The target is the UPF0102 protein EZJ44_01970 from Actinomycetaceae: MSNESYFVETPLVDELLRCSRQDLGRWGEACARRYLENHDFVVYESNWRTRGGELDVIGYDPKREAIVAVEVKTRRRIGAGRPEEAITPAKLQRLRALLVQWVLNSGLHPNKLAIDSVGVHVQTHGYTLQHIKDIV

The starting design is a minibinder of 64 residues: SRMEELEEAYKAGDKEALEKLLRKNAELIAKYKTEGLSPEEKEKAIQEEMKFLLALVKRKVAAQ

Predicted complex (target, then binder):
């Protein structure tokens, strides 16, 4: 498991703090996708949906030789009090089941499968992006 | 697709075909984490993956 983090200034903070949760989520997924592509990921699909659930991003990381499902969480800071929620073991199992389903429909021959998370945290002068690899 | 083959074998009730497909696909998706294991540990890991795939197939078929 590894963790990479960086901060980005943006003129959009006021709008991000006020927008709907849906708009914030879409923006956060766009941030995650840009980050991943800038770090050599090949994105295969975004927002893949089935009756059993959805995967935010499915891609390939050549450094790990892995097909990866990336869970994206976008949050606005709410004063003191709320820690960022971890992905539960039950959710990890569901994400892995969805990733396996996608792979078995794809015709690809995976070397490795992985679940990652990307957290995007809006703050007063920009946002942070945290990529946690191999959550398992 | 590989997923369709599993679903078809499951719906047909063909237990021999289903078991062969479960093993083949379990080995495909889990081989990277079984390298370096003893033969006994590897078989246990493959059996666990087969159980996982069977549950996935059951849910996929039930959702149709």
């Amino acid at each position: 498991m590894s963790n990479e983090s960086y901060f980005v200034e943006t003129p959009l903070v006021d709008e991000l703090l006020r927008c709907s949760r849906q708009d914030l989520g879409r923006w956060g997924e766009a941030c995650a996708r840009r980050y991943l592509e800038n770090h050599d990921f090949v994105v295969y699909e975004s927002n893949w949906r089935t009756r059993g659930g959805e995967l935010d991003v499915i891609g390939y990381d050549p450094k790990r030789e892995a097909i990866v499902a990336v869970e994206v969480k976008t949050r606005r800071r709410i004063g003191a009090g709320r820690p960022e929620e971890a992905i539960t073991p039950a959710k990890l199992q569901r994400l892995r089941a969805l990733l396996v389903q996608w792979v078995l429909n794809s015709g690809l021959h995976p070397n490795k499968l992985a679940i990652d998370s990307v957290g995007v945290h809006v703050q007063t002068h920009g946002y942070t992006l945290q990529h946690i690899k191999d959550i398992v | 697709s590989r997923m369709e083959e599993l679903e078809e074998a499951y719906k047909a009730g063909d237990k021999e075909a289903l078991e062969k497909l479960l093993r083949k696909n379990a080995e495909l998706i889990a081989k990277y984490k079984t390298e370096g294991l003893s033969p006994e540990e590897k078989e246990k890991a493959i059996q666990e993956e087969m159980k996982f795939l069977l549950a996935l197939v059951k849910r996929k078929v039930a959702a149709q």

Every structure and outcome described here is computed, so whatever is said about binding is a prediction and has not been measured.

The site follows a target helix that presents R96, A97, V100, Q101, L104 and N105, then continues through a loop carrying H109, P110 and N111 into a strand at K112 and L113. A separate target loop contributes R51. The binder's first residues rest against L104 and N105, its second helix reaches from V100 and L104 to the loop and strand, and its third helix runs past R96 and Q101 to end beside R51. Each mutant is compared with the baseline, meaning the best design so far, which at first is the starting design.

M3F, in the binder's first helix, is predicted to be damaging. The methionine lies against target L104 and N105 and shares a backbone hydrogen bond with L104. Phenylalanine preserves the L104 interactions but trades N105 for Q101, while binder K60 loses its own contact with Q101. The rigid ring may be intruding on space that the third helix already uses, so that a new contact costs an existing one. M3 stays.

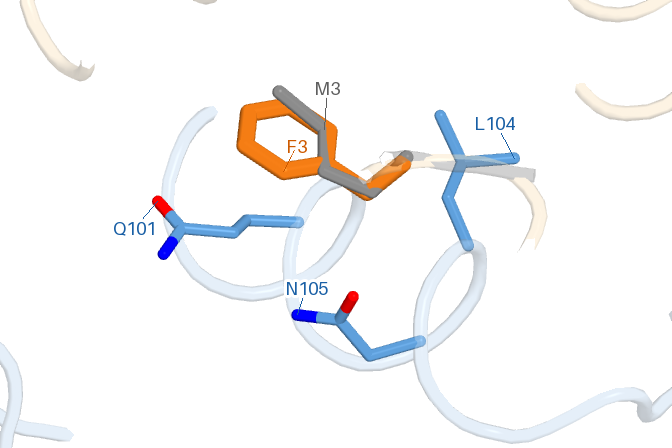
M3F beside target Q101, L104 and N105, with the old side chain in gray, the new one in orange and the target's residues in blue. Here and below, any dashes link polar atoms that lie close in one sampled model; only those that persist from model to model count as bonds in the text.

In the second helix, Y32L is also predicted to be damaging. The tyrosine rests on target N111 and K112 and forms a hydrogen bond with the backbone of L113. Leucine has a shorter side chain that cannot form hydrogen bonds, which plausibly matters here, although the mutant cannot be placed on the target reliably enough to show what it does instead.

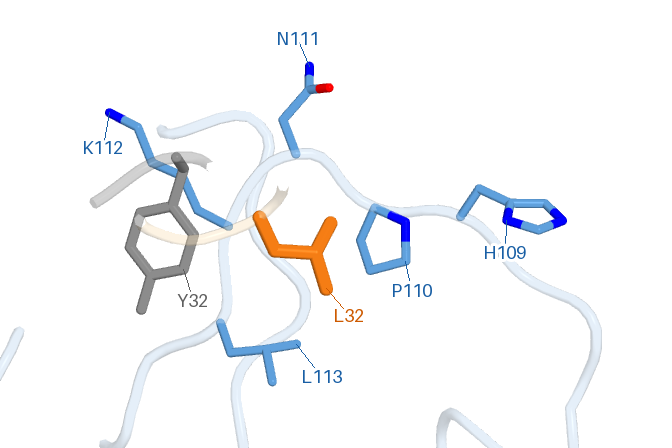
Y32L with the target stretch from H109 to L113.

Combining L28S with F52I gives a predicted damaging effect. Binder L28 sits against target H109 and P110, whereas the small, polar serine finds no lasting partner. In the third helix, F52 covers target R96, A97 and V100, but isoleucine reaches only A97. Elsewhere the contacts reshuffle, with binder I29 gaining target L104 as N25 loses it. Reduced hydrophobic coverage is a likely cause, though the blame cannot be divided between the edits.

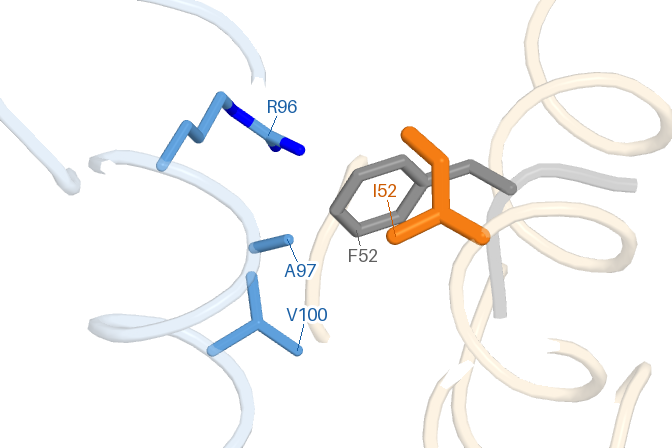
F52I next to target R96, A97 and V100.

The pair M3L and L28F is predicted to be tolerated, faring about as well as the baseline. Leucine at position 3 still touches target L104 and N105, but the backbone hydrogen bond to L104 is gone. Phenylalanine at 28 keeps H109 and P110 and extends to V103. Binder I29 also picks up L104, while Y32 lets go of N111. Gains and losses may cancel, and neither edit is carried forward.

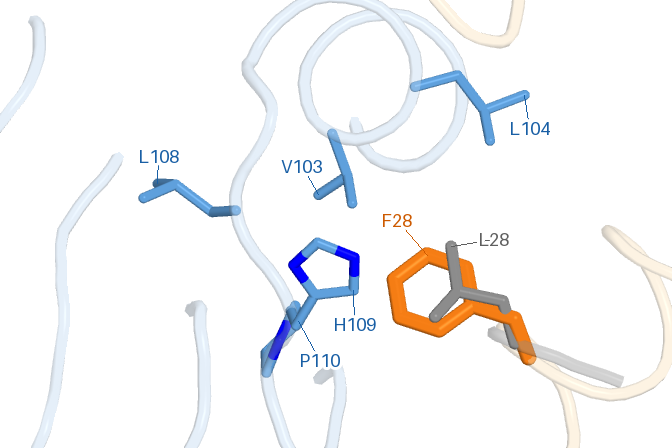
L28F among target V103, L104, L108, H109 and P110.

L28K together with I29T is predicted to be severely damaging. In the baseline, these second-helix neighbours lay hydrocarbon side chains on the target, L28 on H109 and P110 and I29 on V100. The mutant has no dependable placement. Burying a charge or a hydroxyl group costs favorable interactions with water, and this surface probably offers little in return.

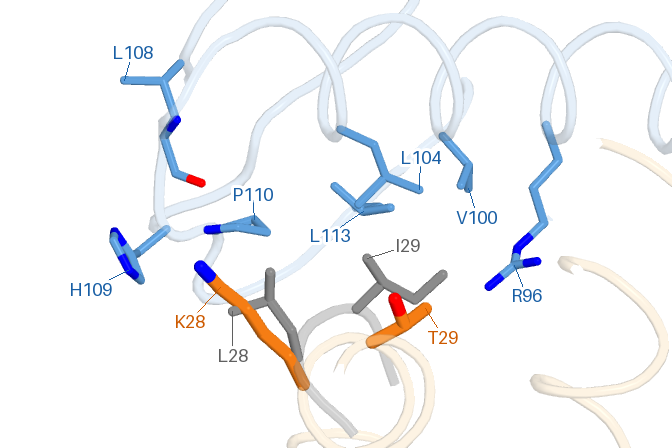
L28K and I29T laid onto the baseline's pose, near target V100, L104, H109 and P110.

K33E together with A63K is predicted to be advantageous. Binder K33, in the second helix, holds a positive charge close to target R96. Glutamate removes that pairing of like charges and only grazes L113. At the end of the third helix, lysine does what alanine did, touching target R51 and forming a hydrogen bond to it through the backbone. Binder I29 also gains L104, and Y32 gains a backbone hydrogen bond with N111. Relief of repulsion is an appealing explanation, but neither edit is tested alone. Both enter the new baseline.

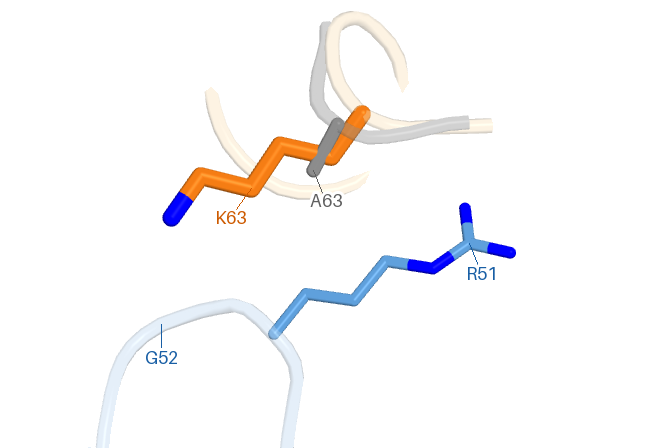
A63K beside target R51 and G52.

E49Q, in the third helix, is predicted to be advantageous as well. The glutamate forms a salt bridge with target R96, and the similarly sized but neutral glutamine replaces it with a hydrogen bond. Meanwhile, binder I29 loses contact with L104 and L113. These changes do not explain the gain, but they show that a salt bridge need not be the preferred option in a model. Q49 joins E33 and K63 in the baseline.

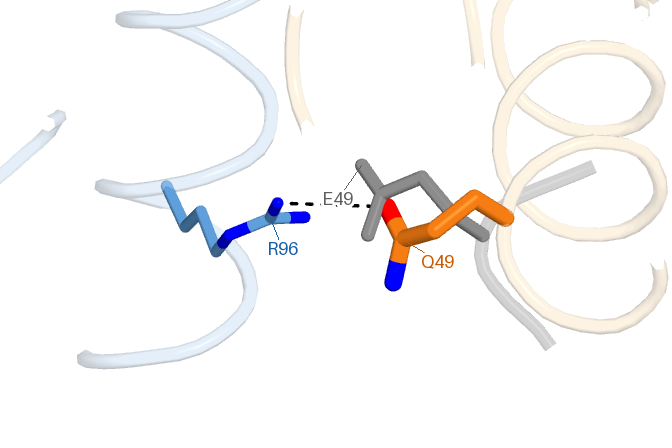
E49Q with target R96.

Pairing R2Y with K63W is predicted to be strongly damaging. Binder R2 leans on target L104, shares a backbone hydrogen bond with it, and forms further hydrogen bonds with H109 and the backbone of L108. At the other end of the chain, K63 lies against R51 and G52. With both aromatic residues in place, the modelled complex becomes uncertain. Tyrosine probably cannot reproduce arginine's bonding pattern, though the bulky tryptophan could also contribute.

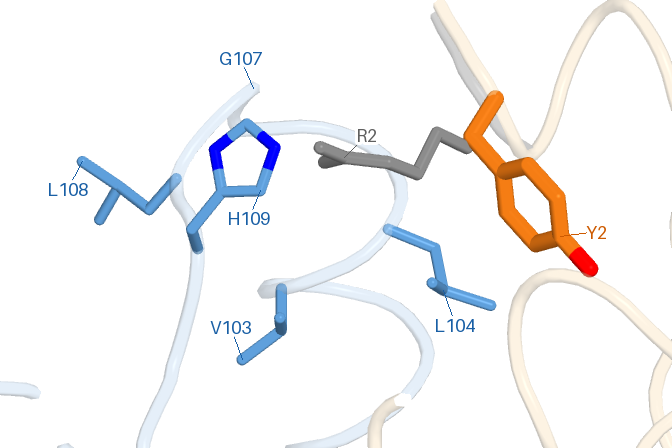
R2Y superimposed on the baseline's pose, with target L104, G107, L108 and H109.

For S1V with R59Y, the predicted effect is again severely damaging. Binder S1 touches target N105 and forms a hydrogen bond with it, while R59, in the third helix, merely brushes A97. No trustworthy arrangement emerges for the mutant. Losing the serine hydroxyl may matter, as may adding a ring at the interface edge, and the pair leaves these possibilities unresolved.

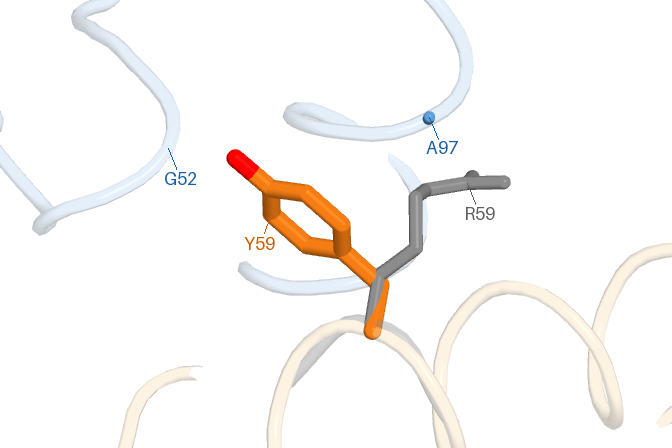
R59Y laid onto the baseline's pose, near target G52 and A97.

On its own, L28F is predicted to be highly damaging. Leucine's fit against target H109 and P110 gives way to a complex too uncertain to read. The same edit was tolerated alongside M3L in the starting design, so the ring is not simply forbidden here. Its effect seems to depend on context, whether that is the residue at position 3 or the edits adopted since.

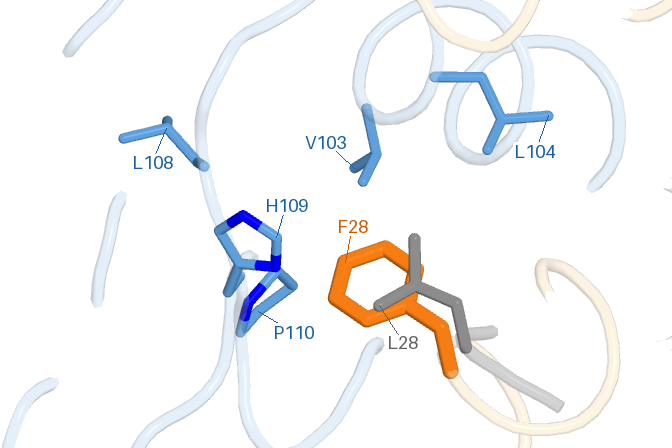
L28F with target V103, H109, P110 and their neighbours.

N25Y, in the second helix, is predicted to be severely damaging. The compact asparagine rests on target L104, which binder R2 and M3 also touch. A ring might seem a natural partner for leucine, but the mutant yields no reliable binding geometry. One possible reading is that the space around L104 is already too full for tyrosine.

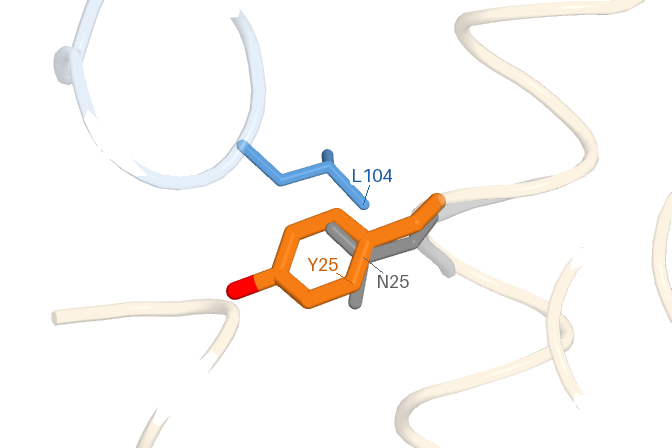
N25Y overlaid on the baseline's pose, beside target L104.

The charge reversal K63E is predicted to be advantageous. Like lysine, glutamate lies against target R51 and keeps the backbone hydrogen bond to it, although the contact with G52 drops away. A negative side chain probably suits the neighbourhood of this arginine better than a positive one. No salt bridge appears, so the electrostatic benefit remains an inference. The baseline now carries E33, Q49 and E63.

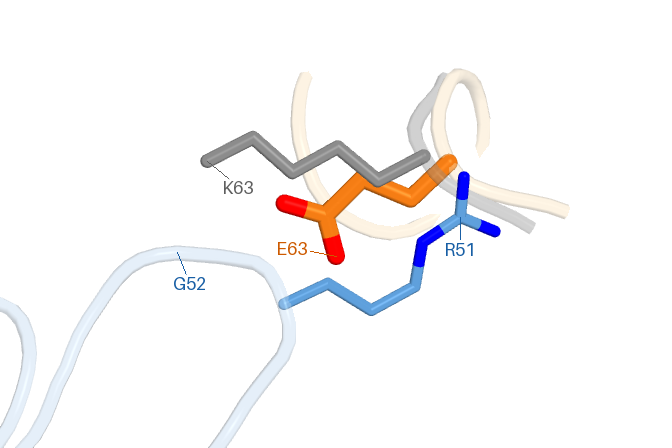
K63E next to target R51 and G52.

Applied to this updated baseline, L28F is once more predicted to be highly damaging. Leucine still sits on target H109 and P110, and the phenylalanine mutant again cannot be positioned with confidence. The improvement at position 63 evidently does not rescue the larger side chain, and L28 remains.

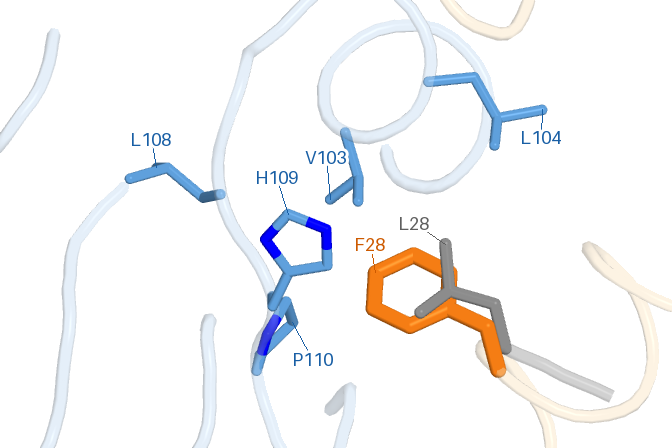
L28F alongside target V103, L104, L108, H109 and P110.

R2K is predicted to be strongly damaging, even though it preserves the positive charge. In this baseline, the arginine touches target L104 and G107 and forms hydrogen bonds with H109 and the backbones of L104 and L108. The lysine mutant has no well-defined position on the target. Charge alone therefore seems insufficient: arginine's flat guanidinium group reaches farther and can bridge neighbouring acceptors in a way that lysine's amine may not.

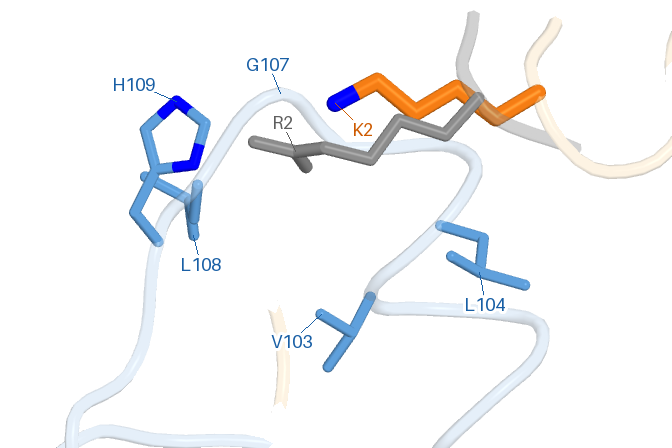
R2K among target L104, G107, L108 and H109.

R2M combined with M3L is predicted to be severely damaging. Binder R2 and M3 together hold the end of the target helix at L104 and N105, with R2 reaching into the following loop, and the mutant's contacts cannot be assigned reliably. Methionine is long but lacks arginine's side-chain hydrogen bond donors. That loss would fit the other edits at position 2, although M3L may share the blame.

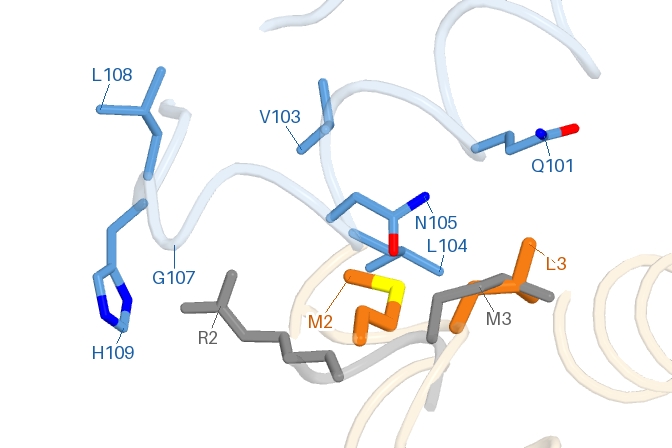
R2M and M3L laid onto the baseline's pose, with target L104, N105, L108 and H109.

L6I with K60E is predicted to be strongly damaging. Binder L6, in the first helix, only skims target L104, while K60, in the third, rests against Q101. The mutant gives no convincing complex. Isoleucine's branching near the backbone could unsettle the first helix, or glutamate could be a poor substitute for lysine's long side chain, but the contacts do not settle the question.

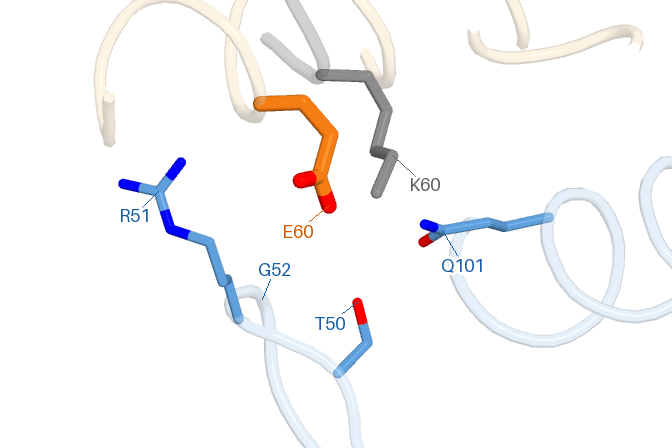
K60E near target T50, R51, G52 and Q101.

The best design overall carries K33E, E49Q and A63E, the last reached by way of lysine. Together these edits are predicted to be highly advantageous relative to the start, and the interface is modelled with confidence. Its sequence is: SRMEELEEAYKAGDKEALEKLLRKNAELIAKYETEGLSPEEKEKAIQEQMKFLLALVKRKVAEQ

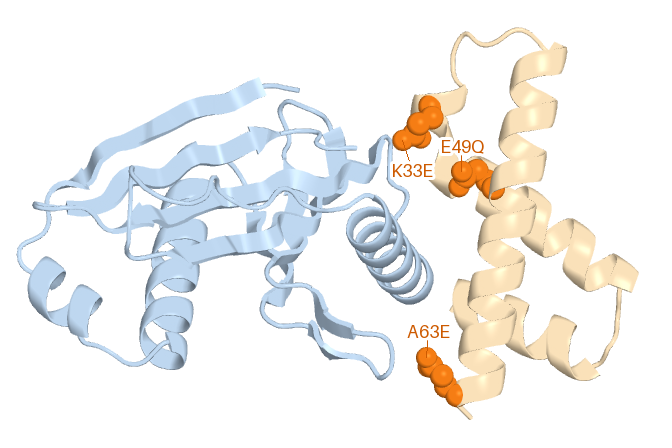
The whole final complex, with the target in pale blue, the binder in pale orange and the side chains changed by K33E, E49Q and A63E as orange spheres.

Against this target, the predictions favor a binder that holds the end of the helix at L104 and N105 with S1, R2 and M3, and especially an arginine at position 2 that can form hydrogen bonds with the adjoining loop. In the second helix, they favor a compact N25 beside target L104, aliphatic L28 on H109 and P110, aliphatic I29 on V100, and tyrosine at 32 beside N111 and K112. In the third, aromatic F52 covers A97 and V100, while L56 and K60 meet Q101. The evidence is weaker for positions 1, 29, 52 and 60, which change only in pairs, and L56 is never varied.

The predicted gains come from adjusting charge near the target's arginines: glutamate at 63 beside R51, neutral glutamine at 49 bonded to R96, and probably the removal of lysine at 33. The predictions argue against positive side chains near those arginines, replacing R2 even with lysine, shrinking the hydrophobic contacts or making them polar, and introducing aromatic rings at positions 3, 25 or, in most contexts tried, 28.